# Fitting an antibody Fv to the sheet of a Treponema HMA domain

An exposed β-sheet asks a binder to match a mixed surface, where charged side chains lie beside nonpolar ones and any polar group that is buried gives up its bonds to water. Here the sheet belonged to an HMA domain-containing protein from Treponema, and the binder was an antibody Fv.

Target: MEQKIYVAGMTGSEDEQKTAAAVSAVAGVKRCVVNFEKAQVFVDYDENTADIEKTIRDAISSCGFDVLG

Starting Fv: VH: QVQLQQSGAELAKPGASVNLSCKASGYTFTGYAMHWVKQRPGQGLEWIGYILPRNGFISYNQQFKDKATLTADKSSSTAYMQLSRLTYEDSSVYYCARFTFNNYYNYEYENVWGTGTTVTVSS VL: DVLMTQIPLSLPVSLGDQASISCRSSQNHDEDNVSTFLEWYLQKPGQSPKLLIYKVSNLYSGVPDRFSGSGSGTDFTLKISRVEAEDLGVYYCFQDLGSDDTFGSGTKLEIK

The two are predicted to dock like this:
Amino acid sequence: MEQKIYVAGMTGSEDEQKTAAAVSAVAGVKRCVVNFEKAQVFVDYDENTADIEKTIRDAISSCGFDVLG
Amino acid sequence: QVQLQQSGAELAKPGASVNLSCKASGYTFTGYAMHWVKQRPGQGLEWIGYILPRNGFISYNQQFKDKATLTADKSSSTAYMQLSRLTYEDSSVYYCARFTFNNYYNYEYENVWGTGTTVTVSS
Amino acid sequence: DVLMTQIPLSLPVSLGDQASISCRSSQNHDEDNVSTFLEWYLQKPGQSPKLLIYKVSNLYSGVPDRFSGSGSGTDFTLKISRVEAEDLGVYYCFQDLGSDDTFGSGTKLEIK
């Protein structure tokens, strides 16, 4: 399952790397690409993993950034 | 119903500026990006950029970053685009749009366009 | 700076024909290329664009199943199994992940 998420508050490549590391650590995430200049997180994940979409959001929010939607 | 209501037609001279508006209703304005798209008469669609109304973040198409200025007013649920230093090539229909995206709370794909604002640059 | 090239630019058909429209991205970065967020739009004269297909192959709500999308990487195809009069207009692909969001050049589907 591939998703695009708008994420407000990232201001540089350090925020990008922090977010990518946090999302990539979530069980069931296959691939993550973070682009701070577009305020976007792309994620490819196993939709059969329990609560994975909530866990991804929580991972992004724990970095201090605001997940839209 | 989700609706995007755009301001009326603009007639301007070369070198002037215009300010276009897009009023959103029927959804949480601060929860979604607002995109802007240009279409010259008889031509294709050109993506201008988007704004995140929640915090004012903007992503521009590089071709438009010196032409367009995007803003949003959360209290009126209205997005704005100012076009500056107008030339005849800026004569176009300009759309605002809320493009489809997924997030973890919302599996809906909802794609809504305004009806467009015609800008005519003429001497 | 991604260019989305559509082929053909004009596609004359008779009603009931099958139609096929191609969209190709100029971006080819396999390690960073996450190309699944490709959409197809139809614009009829005097109207705003309408979404047909999202995420390459998913039909948007209310879109007839005679429309189908496919592709991966840099190459994508929209097919219409039996063209109806309401399908006439200009088709655009749109990709919003990569270096830039961009629309394809457009394909006009018209009666010959």

All structures and binding outcomes were computed, not measured. Numbering is sequential along each chain.

At the start, VH lay against target Tyr6, Lys38 and Leu68, while VL met target Glu2, Lys4 and Phe42. Each mutant was made from the current lead and compared with it.

## VL Leu97Phe

VL Leu97, in CDR-L3, grazed target Gln40. The phenylalanine mutant ranked better and became the current lead. Its ring found no lasting contact, but neighbouring VL Asp96 gained a backbone hydrogen bond to target Lys4, so the benefit may have been indirect.

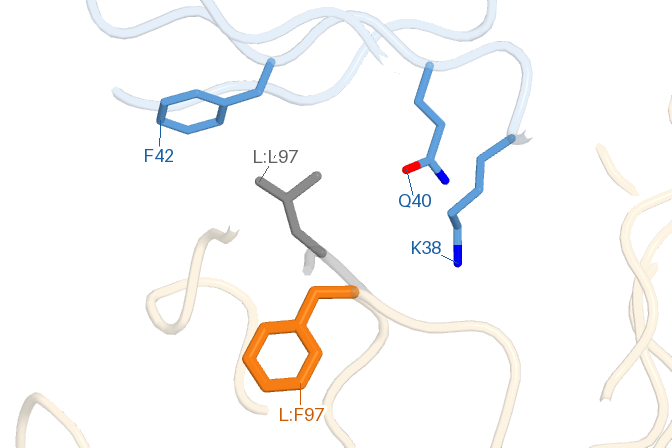
VL Leu97Phe, with the old side chain gray, the new one orange, and target Lys38, Gln40 and Phe42 blue. Only one of the repeated predictions is pictured each time, with dashes for its possible hydrogen bonds; the description keeps to bonds found in a majority of the models.

## VH His35Met

VH His35, in CDR-H1, lightly touched target Tyr6. Methionine left the ranking essentially unchanged and was not kept. It made no persistent contact, suggesting that the histidine's touch had contributed little.

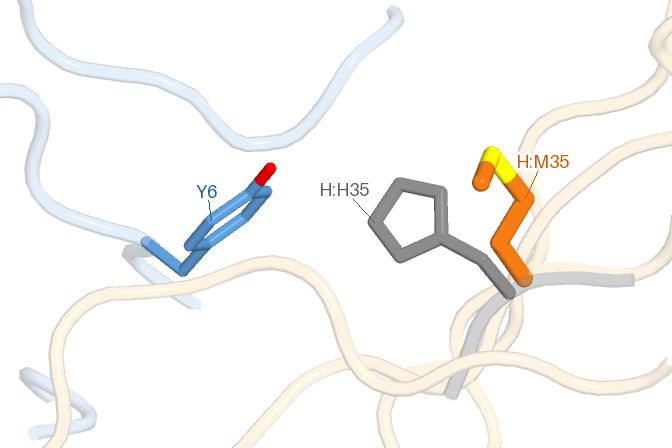
VH His35Met near target Tyr6.

## VH Phe57Tyr, VH Asn102Asp and VL Phe37Tyr

VH Phe57 (CDR-H2) rested on target Glu37, Lys38 and Ala39, VH Asn102 (CDR-H3) brushed target Lys4 and Ile5, and VL Phe37 (CDR-L1) covered target Gln3, Lys4 and Phe42. The triple mutant ranked worse and was dropped. It could not be placed reliably on the target, so no contact explained the loss.

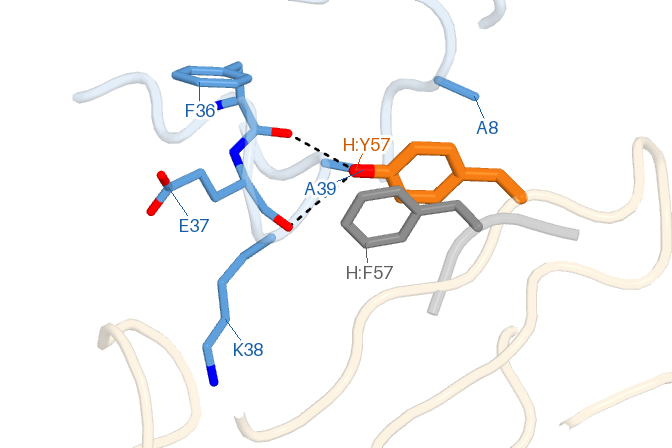
VH Phe57Tyr with target Ala8 and Phe36 through Ala39.

## VH Asn55Asp and VL Asp96Ser

VH Asn55 (CDR-H2) skimmed target Ala8 and Gly9, while VL Asp96 (CDR-L3) made a backbone hydrogen bond to target Lys4. Together the mutations were predicted to improve binding, and both were kept.

VH Asp55 settled against target Ala8, and VL Ser96 added hydrogen bonding to target Lys4. Elsewhere, VH His35, Phe101 and Asn102 engaged target Tyr6, Lys4 and Gln3, respectively. The fit seemed closer, though neither mutation could be credited alone.

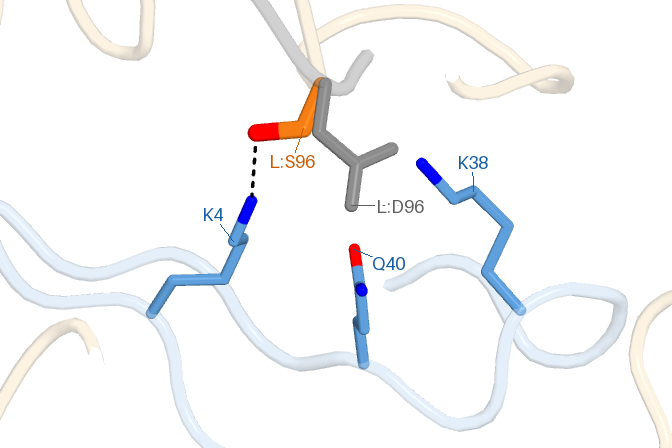
VL Asp96Ser with target Lys4, Lys38 and Gln40.

## VL Ser35Phe

VL Ser35, in CDR-L1, had no regular partner on the target. With phenylalanine the Fv ranked higher and became the current lead.

The ring lay against target Glu2, Arg31, Val33, Phe42, Val43 and Asp44. VL Thr36 and Phe37 gained contacts with target Glu2, while VL Val34 left target Phe42 and VH Asn102 left target Gln3. The large side chain probably buried nonpolar surface beyond serine's reach, including the hydrocarbon stems of charged residues.

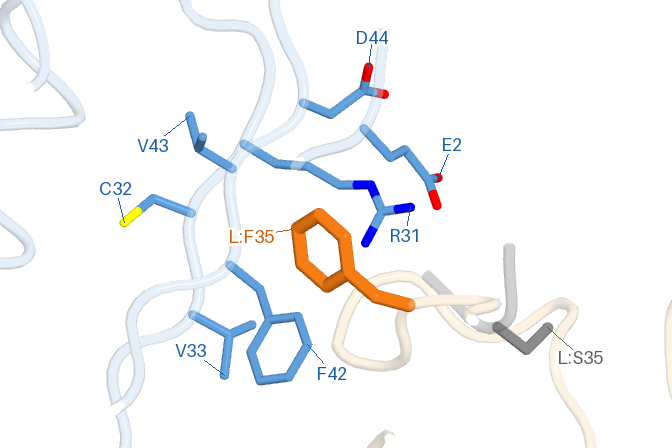
VL Ser35Phe, with the old binder overlaid on the new pose, among target Glu2, Arg31, Val33, Phe42 and Asp44.

## VL Asn33Gly

VL Asn33, in CDR-L1, just reached target Val33. The mutant ranked about level, and the current lead stood. Glycine kept the glancing contact, implying that the amide mattered little. VH Arg54 lost its packing against target Asp66 at no evident cost.

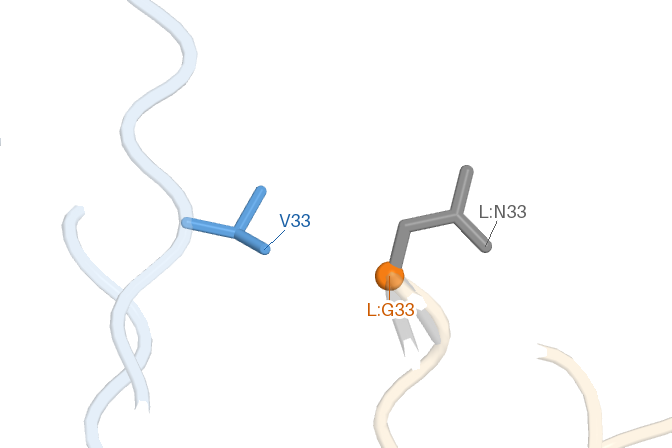
VL Asn33Gly near target Val33.

## VL Phe37Tyr

The ring of VL Phe37 lay across target Glu2, Gln3, Lys4 and Phe42. Adding a hydroxyl was predicted to impair binding, so phenylalanine stayed.

Tyrosine hydrogen-bonded to the target backbone from Glu2 to Lys4, and VH Asn102 regained target Gln3, but VL Thr36 lost its backbone bond to target Glu2. The new bonds may not have repaid that loss and the cost of stripping water from the hydroxyl.

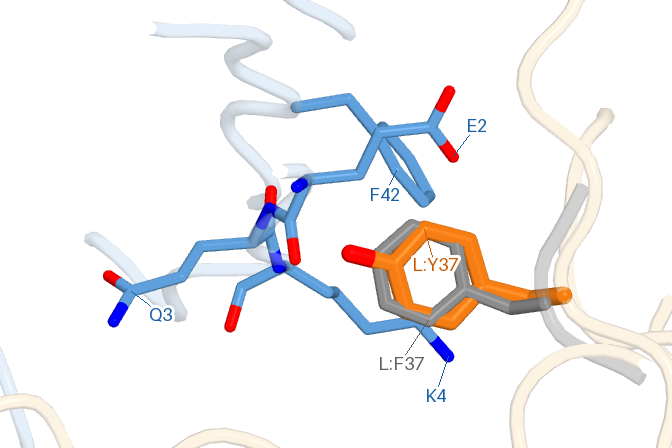
VL Phe37Tyr with target Glu2, Gln3, Lys4 and Phe42.

## VL Ser96Glu

VL Ser96 held target Lys4 through backbone and side-chain hydrogen bonding. The glutamate mutant ranked far lower and was discarded. A salt bridge to that lysine replaced the bonds, and VL Gly98 lost its backbone bond to target Lys38. The longer side chain probably paired its charge at the expense of the loop's fit.

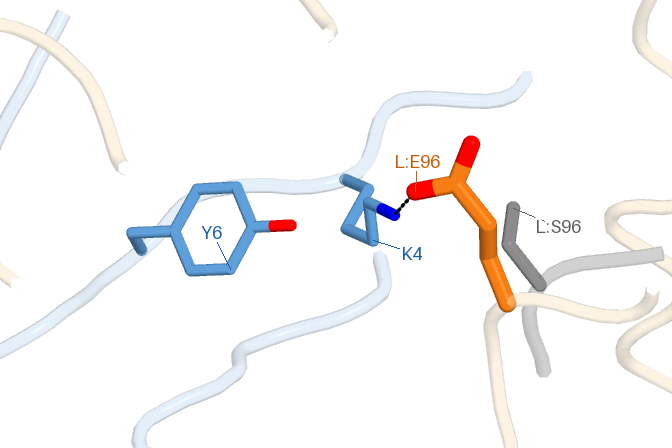
VL Ser96Glu with target Lys4 and Tyr6.

## VL Val34Gly

VL Val34, in CDR-L1, hydrogen-bonded through its backbone to target Arg31. Removing the side chain made no clear difference to the ranking, and valine was retained. Glycine preserved the bond, consistent with a position that worked through its main chain.

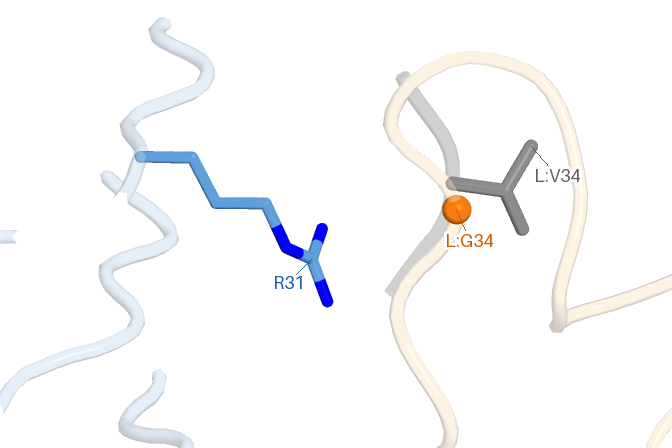
VL Val34Gly beside target Arg31.

## VH Leu52Gly and VL Asn33Thr

VH Leu52, in CDR-H2, pressed against target Tyr6 and Leu68, whereas VL Asn33 only grazed target Val33. This pair ranked far worse and was rejected.

VH Gly52 held no contact, VL Thr33 brushed target Arg31, and the Fv shifted. VH Gly31 lost its backbone bond to target Gly69, and VH Arg54 its packing against target Asp66. The missing leucine was a plausible cause, but this mutant could not separate the mutations.

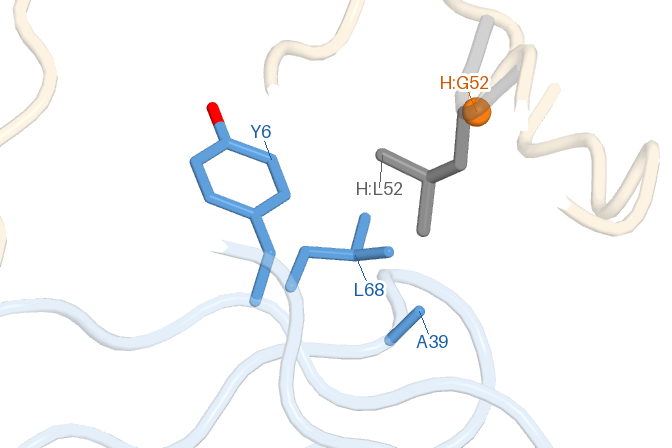
VH Leu52Gly with target Tyr6, Ala39 and Leu68.

## VH Phe101Gly

VH Phe101, in CDR-H3, made only marginal contact with target Lys4. Predicted binding was much the same with glycine, which was not adopted. The contact disappeared, so this ring had apparently added little despite its size.

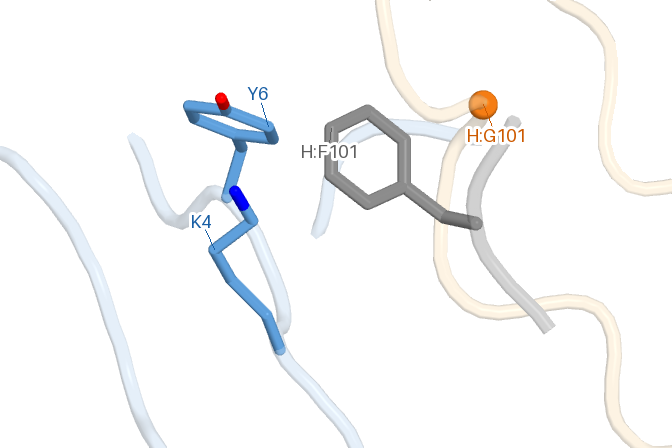
VH Phe101Gly near target Lys4 and Tyr6.

## VH Leu52Gly

VH Leu52, which spanned target Tyr6 and Leu68, was now replaced alone. The mutant ranked far below the current lead and was set aside. Glycine held neither residue, and the pose moved again, costing VH Tyr50, Arg54 and Asp55 contacts with target Gln40, Asp66 and Ala8, respectively. Leucine appeared to be a hydrophobic anchor that positioned the whole loop.

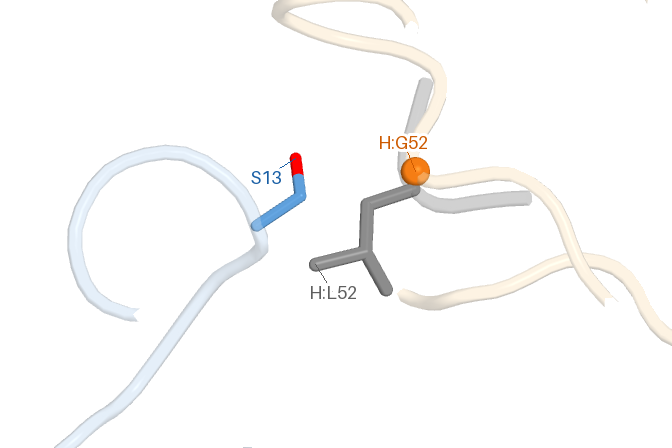
VH Leu52Gly and target Ser13, with the old binder overlaid on the new pose.

## VH Thr30Pro, VL Ser96Ala and VL Asp101Leu

VH Thr30 (CDR-H1) lightly touched target Leu68. In CDR-L3, VL Ser96 hydrogen-bonded to target Lys4, and VL Asp101 formed a salt bridge with target Lys38. The combination was predicted to impair binding severely and went no further. No trustworthy pose emerged. Removing polar partners from both lysines may have been costly, but the individual effects were unresolved.

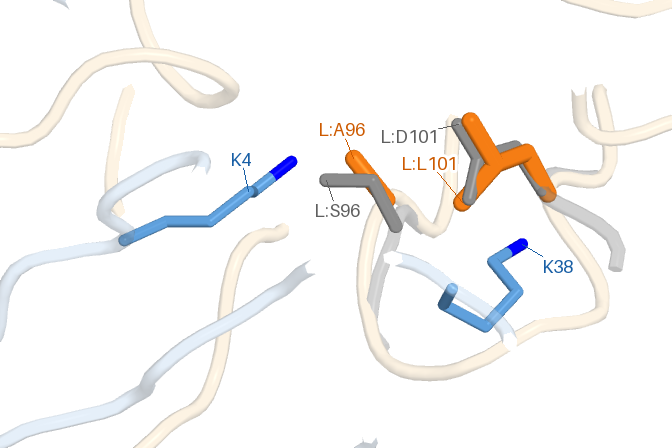
VL Ser96Ala and Asp101Leu, overlaid on the earlier pose, with target Lys4 and Lys38.

## VH Leu52Ile

VH Leu52, still against target Tyr6 and Leu68, was exchanged for its isomer. Isoleucine ranked lower, and leucine remained. The new side chain kept target Leu68 but lost Tyr6, while VH Arg54 and Asp55 lost their packing against target Leu68 and Ala8. Shape seemed to matter as well as hydrophobicity, since isoleucine branches closer to the backbone.

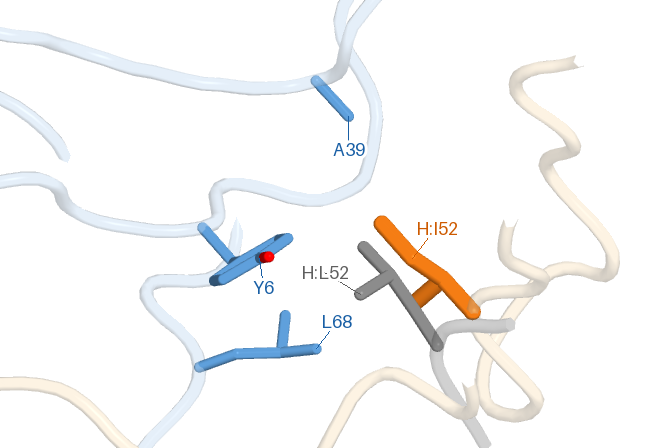
VH Leu52Ile with target Tyr6, Ala39 and Leu68.

## VH Gly31Asp, VH Ala33Pro and VL Ser99Asp

In CDR-H1, VH Gly31 shared a main-chain hydrogen bond with target Gly69, and VH Ala33 rested on target Tyr6. VL Ser99 (CDR-L3) skimmed target Lys38. This mutant ranked better and became the current lead.

VH Asp31 kept the bond and added packing against target Gly69, VH Pro33 stayed on target Tyr6, and VL Asp99 still only skimmed target Lys38. Extra packing, a stiffer loop or attraction to the lysine could each have helped, but none was isolated.

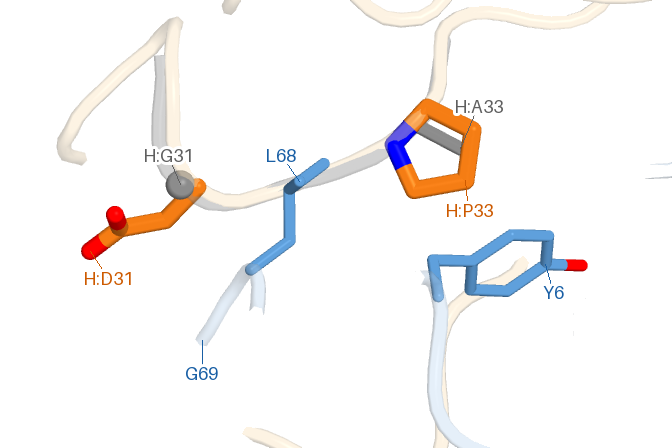
VH Gly31Asp and Ala33Pro with target Tyr6, Leu68 and Gly69.

## VL Asp32Phe

VL Asp32, in CDR-L1, scarcely reached target Arg31. Phenylalanine ranked about the same and was not carried forward. It lay against that arginine and made a backbone hydrogen bond to it, so the contacts did not explain the lack of gain.

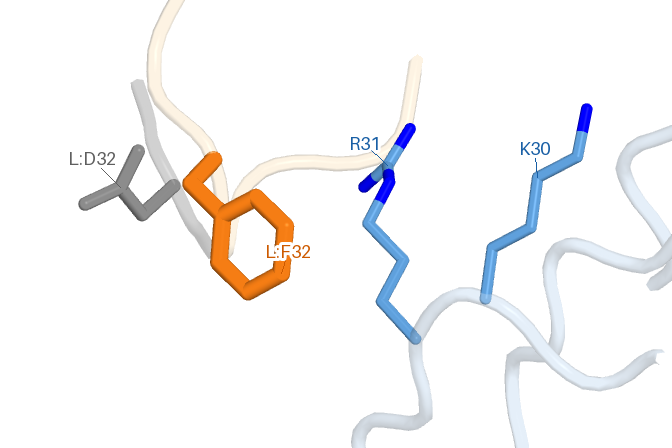
VL Asp32Phe with target Lys30 and Arg31.

## The resulting Fv

The best design combined VH Gly31Asp, Ala33Pro and Asn55Asp with VL Ser35Phe, Asp96Ser, Leu97Phe and Ser99Asp. It ranked far better than the start, and its interface was predicted with confidence. VL Phe97, at first without a steady partner, now lay against target Val33 and Phe42.

Final Fv: VH: QVQLQQSGAELAKPGASVNLSCKASGYTFTDYPMHWVKQRPGQGLEWIGYILPRDGFISYNQQFKDKATLTADKSSSTAYMQLSRLTYEDSSVYYCARFTFNNYYNYEYENVWGTGTTVTVSS VL: DVLMTQIPLSLPVSLGDQASISCRSSQNHDEDNVFTFLEWYLQKPGQSPKLLIYKVSNLYSGVPDRFSGSGSGTDFTLKISRVEAEDLGVYYCFQSFGDDDTFGSGTKLEIK

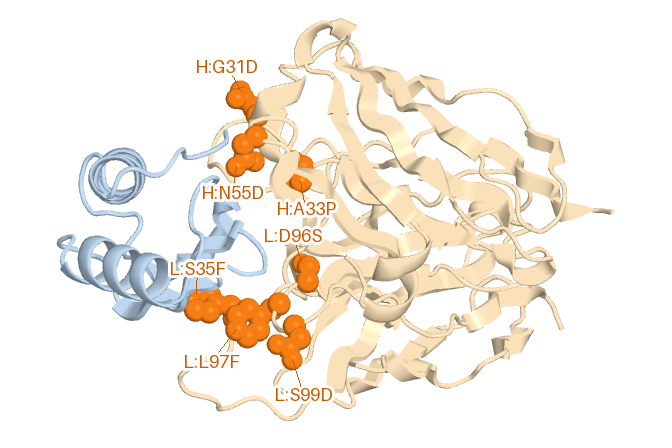
The final complex, with the target pale blue, the Fv pale orange and side chains changed from the start as orange spheres.

## What the target asked of a binder

The predictions favored well-fitted nonpolar side chains on two patches. Around target Phe42, these were phenylalanines at VL 35, 37 and 97. Across target Tyr6 and Leu68, it was leucine at VH 52, flanked by VH Pro33, Tyr50 and Arg54. The favored design also gave the target's lysines compact polar partners, VL Ser96 for Lys4 and VL Asp101 for Lys38, and kept backbone hydrogen bonds to target Glu2, Arg31, Lys38 and Gly69.

The predictions disfavored glycine or isoleucine at VH 52, tyrosine at VL 37 and glutamate at VL 96, while tolerating loss of the side chain at VH 101, VL 33 or VL 34. On this sheet, they favored covering nonpolar surface with closely matched shapes over adding a hydrogen bond or salt bridge that displaced existing backbone bonds.